Researcher: The target is UPF0102 protein DFP95_101502, or possibly one domain of it: MGEDSSYRLSPSPASAKNSRAAVGKAGEEVAAAHLLQSGYSVEARNWRCRSGEIDLIALDGTTLVVVEVRSRTNPTRFGTAVEAVTPRKCRQVRELATIYLKQRGNAPRSIRFDVVAVTFRDDGSVMEIKHIEGAF

The starting binder is a nanobody, numbered sequentially along its chain: QVQLVESGGGLVRTGGSLRLSCAASGSISGYNIMKWYRQAPGLQREWIATIFGSGFTKYASSVEGRFTGSRENEETVYLYLNNLEPEDTAVYYCEVLDLVNLRSYWGQGTQVTVSS

Structure prediction before any mutation:
């Protein structure tokens, strides 16, 4: 079972975009594990419909929790600390949650919207996880 | 109890290639990050690659372009070492961080020796 011989990779615009998408996926994995470690169950990941996508849907007891995940690799950027979700994104996510609930078939006792922000070091280790319950 | 086993090391000539494996056994969650390190005699352990659950891999600059990480499944990753130089001679270690229980596990290492 062989792998390609050596080759060299150079950063490029397409490579930079791929890195951001890959960091986003890594952050979603970390966020999902964080929720599990915190006693949640994870009901759906990357749930999609025609109108968009929800990163994570979890249960905290009888509360359905819709989670927006934010990821970054720059641990120290003053003025770029964990930013609030924009009003437009909040509305979008709330609309998606409505569609999800219709498909789910049974209503939860309550619904909550959280943010989980994940910061990675350059070596890929997790520097920080901020979980903001009821963020929007 | 989680055990990690690295394998695939050996003696190779300059310019050669090797494939290292790291396999976890026991109760490792499907949410884990696997990292490769190496330690040459008399030097501190050096991080060389991190392989995320998705298979996305970050590399230290010292090996970027020559080494490639890949994930076979939740329990097994590989590190392909290409265009090896004598400076790559080291014991190569794997670490797995289980993101659900927040525990790290280490293997005992596999020796890579690159002859000129």

Where do they meet?

Modeller: Binder CDR1 and CDR3 rest on a target helix around Ala33 and Leu36. CDR2 spans that helix's earlier turns and the target segment from Phe120 to Ser125. Every structure and outcome here is a computed prediction, with nothing measured.

Researcher: Does the first trial, tyrosine 31 to asparagine with threonine 50 to serine, improve recognition?

Modeller: No, predicted recognition worsens sharply, with no reliable placement. In CDR1, Tyr31 covers target Ala32, Ala33 and Leu36 and hydrogen-bonds to Arg45. In CDR2, Thr50 bonds to target Asp123's backbone. Both replacements remove nonpolar surface, and either could be responsible.

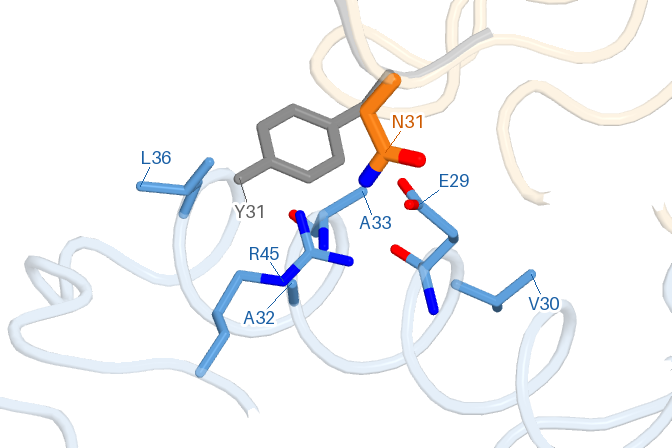
Tyrosine 31 to asparagine, overlaid on the earlier pose near target Ala32, Leu36 and Arg45, with the old side chain gray, the new orange and the target blue. The close-ups each come from a single predicted structure, whose polar contacts are dashed; the text counts only contacts that most of the models share.

Researcher: Would lysine 58 to phenylalanine, in CDR2, strengthen the grip?

Modeller: Yes, it strengthens predicted binding and becomes the incumbent. Lysine bonds to target Asp122's backbone, whereas the ring lies against Thr73, Asp123 and Gly124, probably burying more surface. The binder shifts, its Ser54 gaining a hydrogen bond to target Glu29 while Tyr31 loses its bond to Arg45.

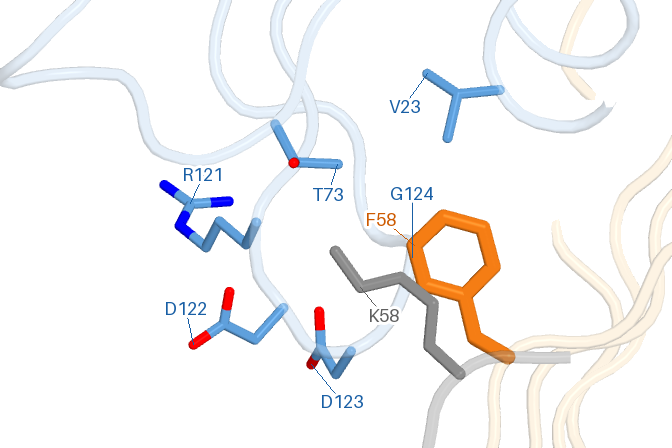
Lysine 58 to phenylalanine near target Thr73, Asp123 and Gly124.

Researcher: Is glycine 53 to histidine with valine 100 to tyrosine an improvement?

Modeller: No, it's a large predicted step backward, leaving the pose uncertain. Gly53 in CDR2 bonds through its backbone to target Glu29, and Val100 in CDR3 fits against target Ala33 and Leu36. Either new ring might crowd the helix.

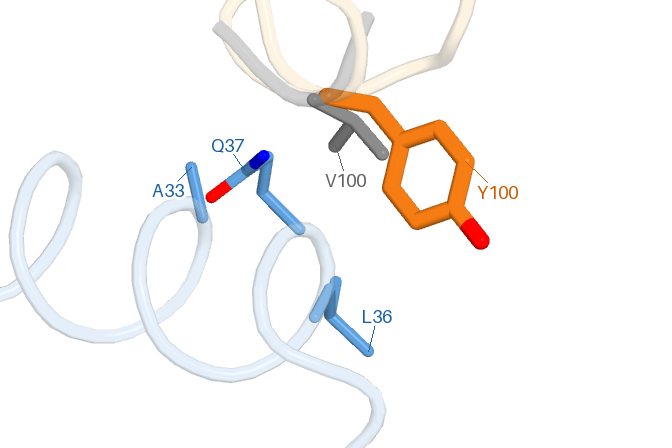
Valine 100 to tyrosine, overlaid on the earlier pose near target Ala33, Leu36 and Gln37.

Researcher: Does valine 100 to serine with leucine 102 to valine improve recognition?

Modeller: No, modelled recognition is much worse. Both smaller CDR3 residues only graze the helix, giving up Val100's contact with target Leu36 and Leu102's packing against Gln37. Lost hydrophobic cover is a plausible cause. The binder also moves, breaking the salt bridge from its Lys35 to target Asp123.

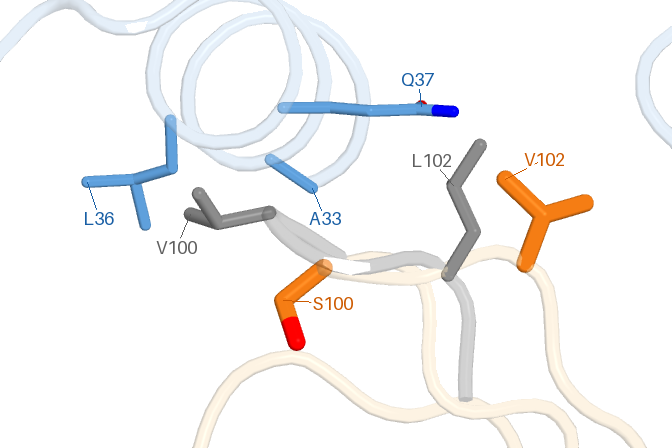
Valine 100 to serine and leucine 102 to valine near target Ala33, Leu36 and Gln37.

Researcher: Would phenylalanine 56 to valine with asparagine 101 to threonine tighten the hold?

Modeller: Yes, the predicted hold tightens, and both carry forward. In CDR2, Val56 keeps the contact with target Ala22 and adds Lys25, while binder Phe58 reaches target Phe120. CDR3 position 101 makes no lasting contact either way. Compact valine may sit better on the helix, but neither mutation is isolated.

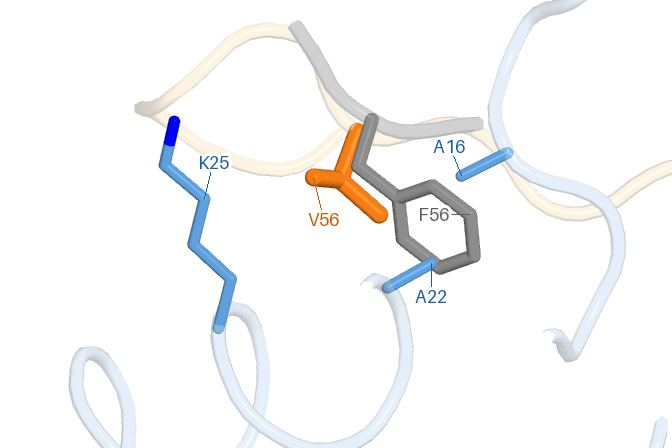
Phenylalanine 56 to valine near target Ala22 and Lys25, with the old binder overlaid on the new pose.

Researcher: Does lysine 35 to arginine with phenylalanine 58 to leucine beat the incumbent?

Modeller: No, it's predicted to fall far behind. Arg35 in CDR1 keeps the charge but loses the bridge to target Asp123. Leu58 leaves target Phe120 and Gly124 for Asn18, and the shifted binder's Thr50 and Phe52 also lose Gly124. New bonds around target Lys17 and Asn18 apparently cannot compensate.

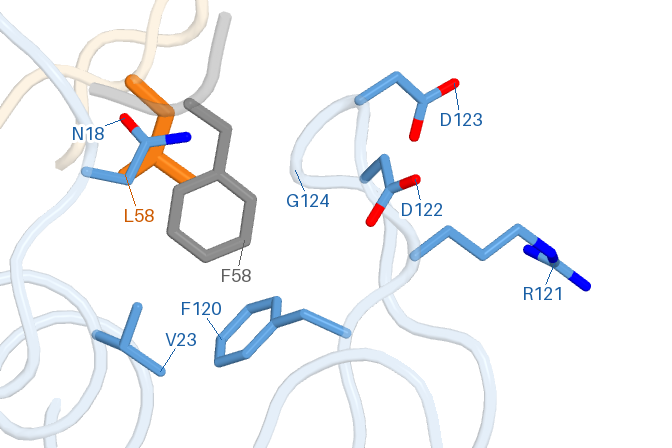
Phenylalanine 58 to leucine near target Asn18, Phe120 and Gly124.

Researcher: Does isoleucine 28 to leucine improve recognition?

Modeller: No; predicted recognition is essentially unaffected, so the incumbent stays. Neither side chain at this CDR1 position steadily engages the target, which probably explains it.

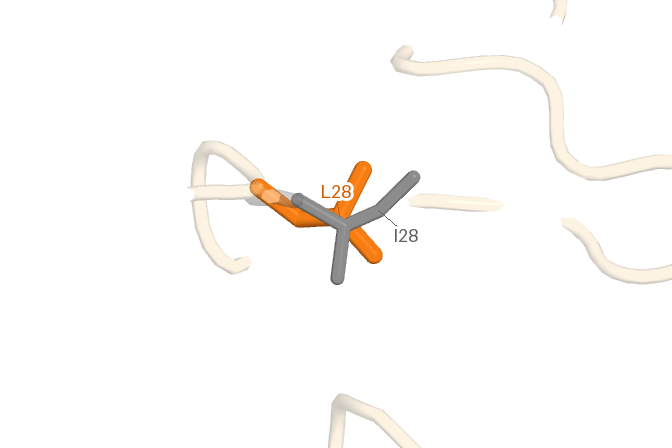
Isoleucine 28 to leucine, with no target residue close enough to draw.

Researcher: Would arginine 103 to glutamine strengthen the grip?

Modeller: No, computed binding stays roughly where it was, and Arg103 remains. This CDR3 position has no persistent target partner, so its charge seems to matter little.

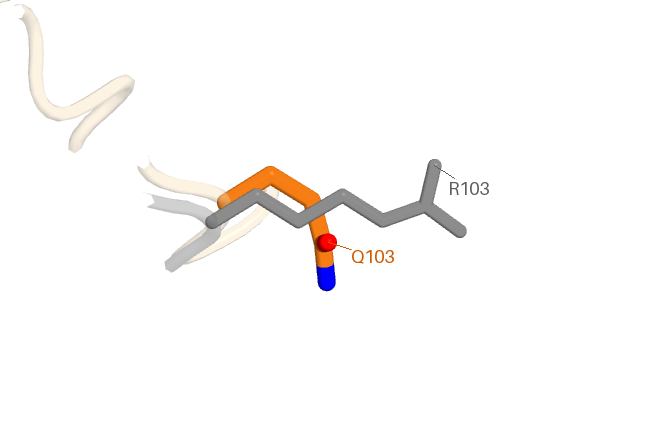
Arginine 103 to glutamine, with no target residue near enough to show.

Researcher: Is threonine 50 to asparagine, with glycine 53 to phenylalanine, threonine 57 to asparagine and leucine 99 to tyrosine, an improvement?

Modeller: No, it's a major predicted setback, with no dependable pose. The mutations alter CDR2 positions facing target Asp123 and Glu29, and enlarge CDR3's Leu99, which sits against target Val30 and Ala33. Crowding is possible, but no single mutation can be blamed.

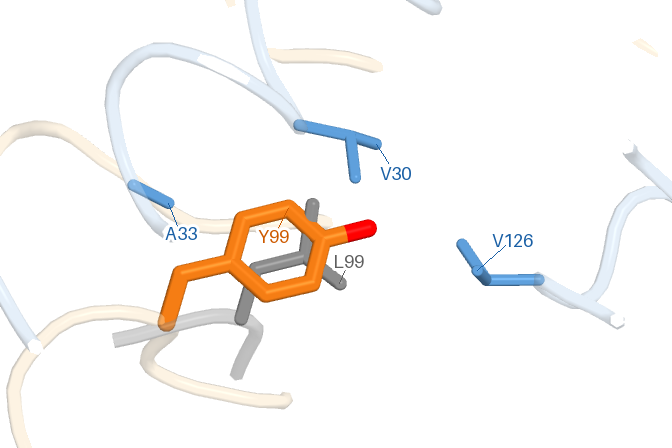
Leucine 99 to tyrosine near target Val30, Ala33 and Val126.

Researcher: Does threonine 57 to isoleucine improve recognition?

Modeller: No; modelled recognition is about the same, so it isn't kept. Thr57 in CDR2 brushes target Ser15 to Lys17, while Ile57 bonds through its backbone to Asn18. The accompanying shift costs the Asp123 salt bridge and contacts with target Lys25 and Phe120, so gains and losses may cancel.

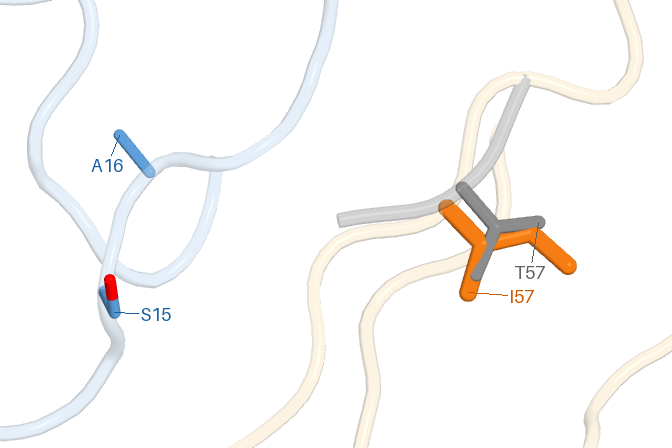
Threonine 57 to isoleucine near target Ser15 and Ala16.

Researcher: Would threonine 50 to histidine strengthen the grip?

Modeller: No, it weakens the predicted grip. Histidine keeps the bond to target Asp123's backbone but lies against Asp123 and Ser125 instead of Gly124. The binder shifts, and its Phe52 loses Gly124 too. The ring may be too bulky to sit close to this turn.

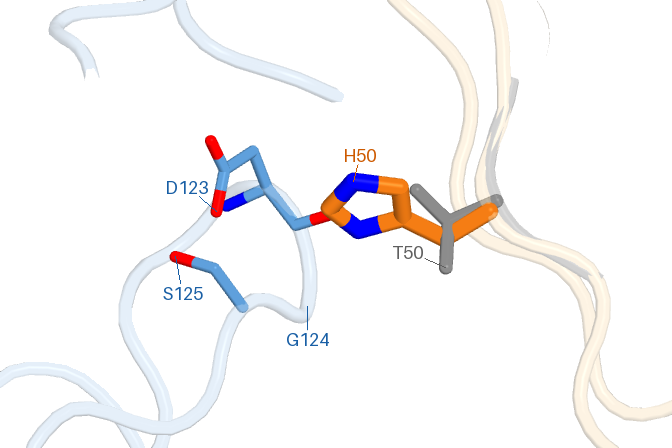
Threonine 50 to histidine near target Asp123, Gly124 and Ser125, with the old binder overlaid on the new pose.

Researcher: Is leucine 102 to isoleucine an improvement?

Modeller: No, it's predicted to be on par, and leucine stays. Isoleucine only skims target Gln37, while a shift brings binder Glu64 against target Ser15. Close packing at 102 seems dispensable.

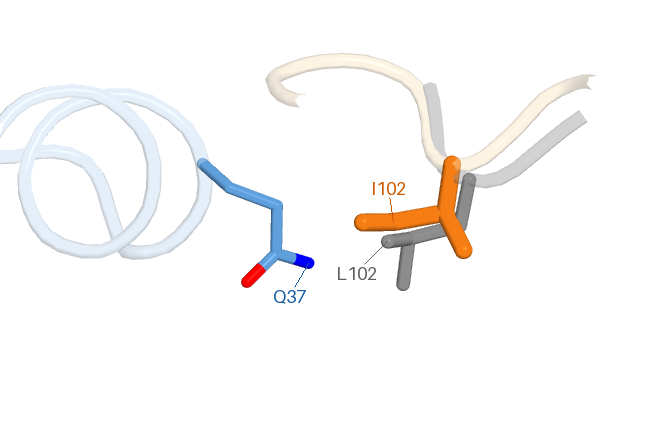
Leucine 102 to isoleucine beside target Gln37.

Researcher: Does serine 54 to aspartate improve recognition?

Modeller: No, predicted recognition collapses, and the placement becomes unreliable. Ser54 in CDR2 touches target Lys25 and bonds to Glu29 through both backbone and side chain. Aspartate likely replaces that hydroxyl's hydrogen bond with repulsion between negative charges.

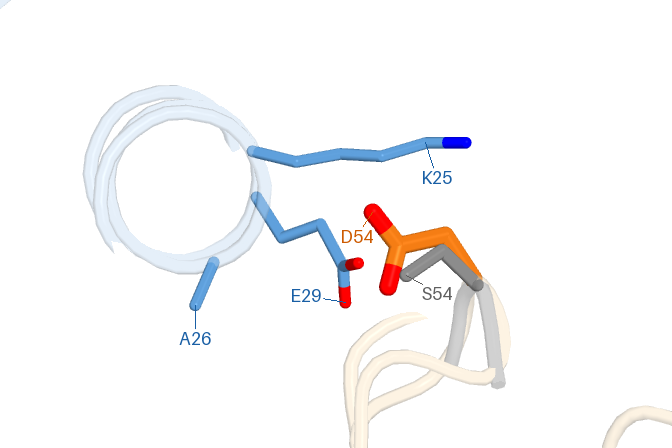
Serine 54 to aspartate, overlaid on the earlier pose near target Lys25, Ala26 and Glu29.

Researcher: Would isoleucine 28 to leucine, isoleucine 33 to valine, glycine 53 to leucine and tyrosine 59 to methionine together strengthen the grip?

Modeller: Yes, predicted binding strengthens, making this the incumbent. Leu53 retains the backbone bond to target Glu29. Leu28, Val33 and Met59 make no steady contact, so Tyr59's contact with target Lys17 disappears. The binder resettles, with Phe52 meeting target Glu29, Thr57 bonding to Asn18 and Phe58 touching Asp123, while Lys35's salt bridge breaks. These contacts don't reveal which mutation helps.

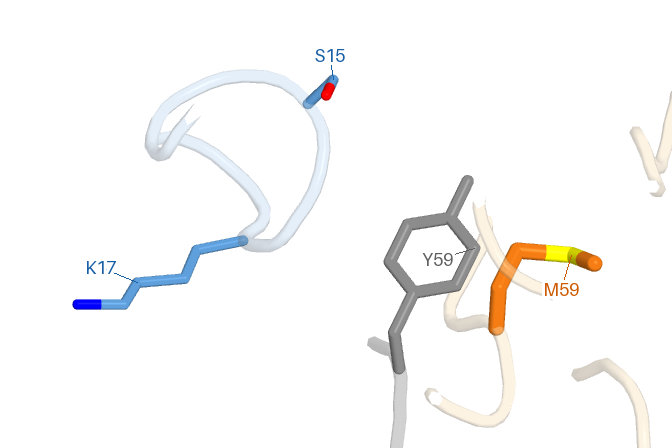
Tyrosine 59 to methionine near target Ser15 and Lys17.

Researcher: Is leucine 53 to isoleucine an improvement?

Modeller: No, it's on par in the prediction, so leucine stays. Both bond to target Glu29 through the backbone, which presumably makes their branching unimportant.

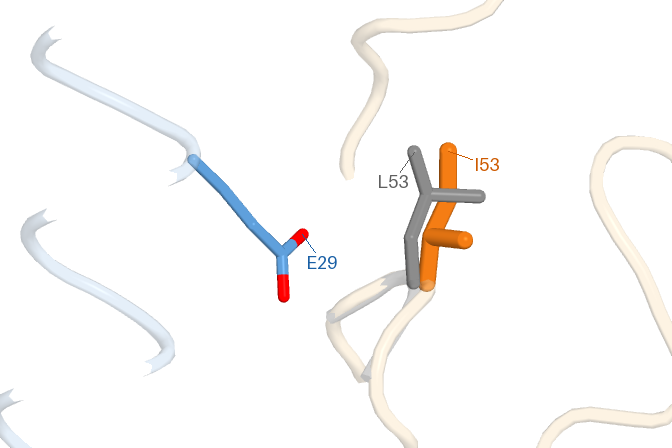
Leucine 53 to isoleucine beside target Glu29, with the old binder overlaid on the new pose.

Researcher: Which design is best overall?

Modeller: The incumbent, carrying Leu28, Val33, Leu53, Val56, Phe58, Met59 and Thr101. It is predicted to bind far better than the start, with a confidently modelled interface: QVQLVESGGGLVRTGGSLRLSCAASGSLSGYNVMKWYRQAPGLQREWIATIFLSGVTFMASSVEGRFTGSRENEETVYLYLNNLEPEDTAVYYCEVLDLVTLRSYWGQGTQVTVSS

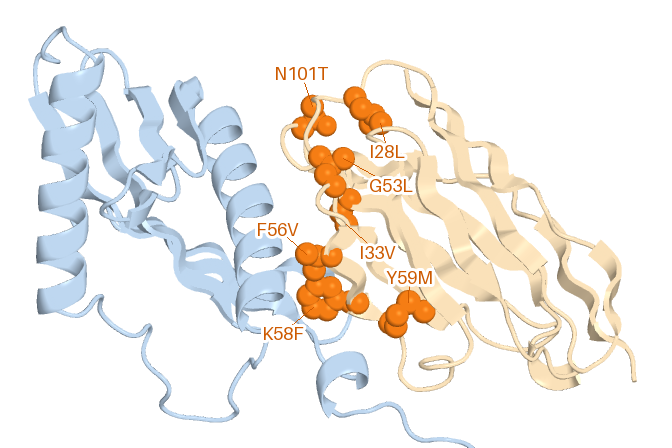
The final complex, with the target pale blue, the binder pale orange and side chains differing from the start as orange spheres.

Researcher: What does this target want from a binder?

Modeller: The predictions favor phenylalanine at binder position 58, against target Phe120 and Gly124, and compact threonine at 50, bonding to Asp123's backbone. Target Glu29 suits a hydroxyl at binder 54 and a backbone bond from 53, where leucine and isoleucine both fit.

Along the target helix, the favored design has nonpolar cover from binder Tyr31, Phe52, Val56, Leu99 and Val100, though none is tested alone. The salt bridge to Asp123 appears dispensable.

The predictions argue against aspartate at 54 and histidine at 50. More tentatively, since those mutations come in groups, they discourage rings at 53, 99 or 100 and small polar residues at 31 or 100.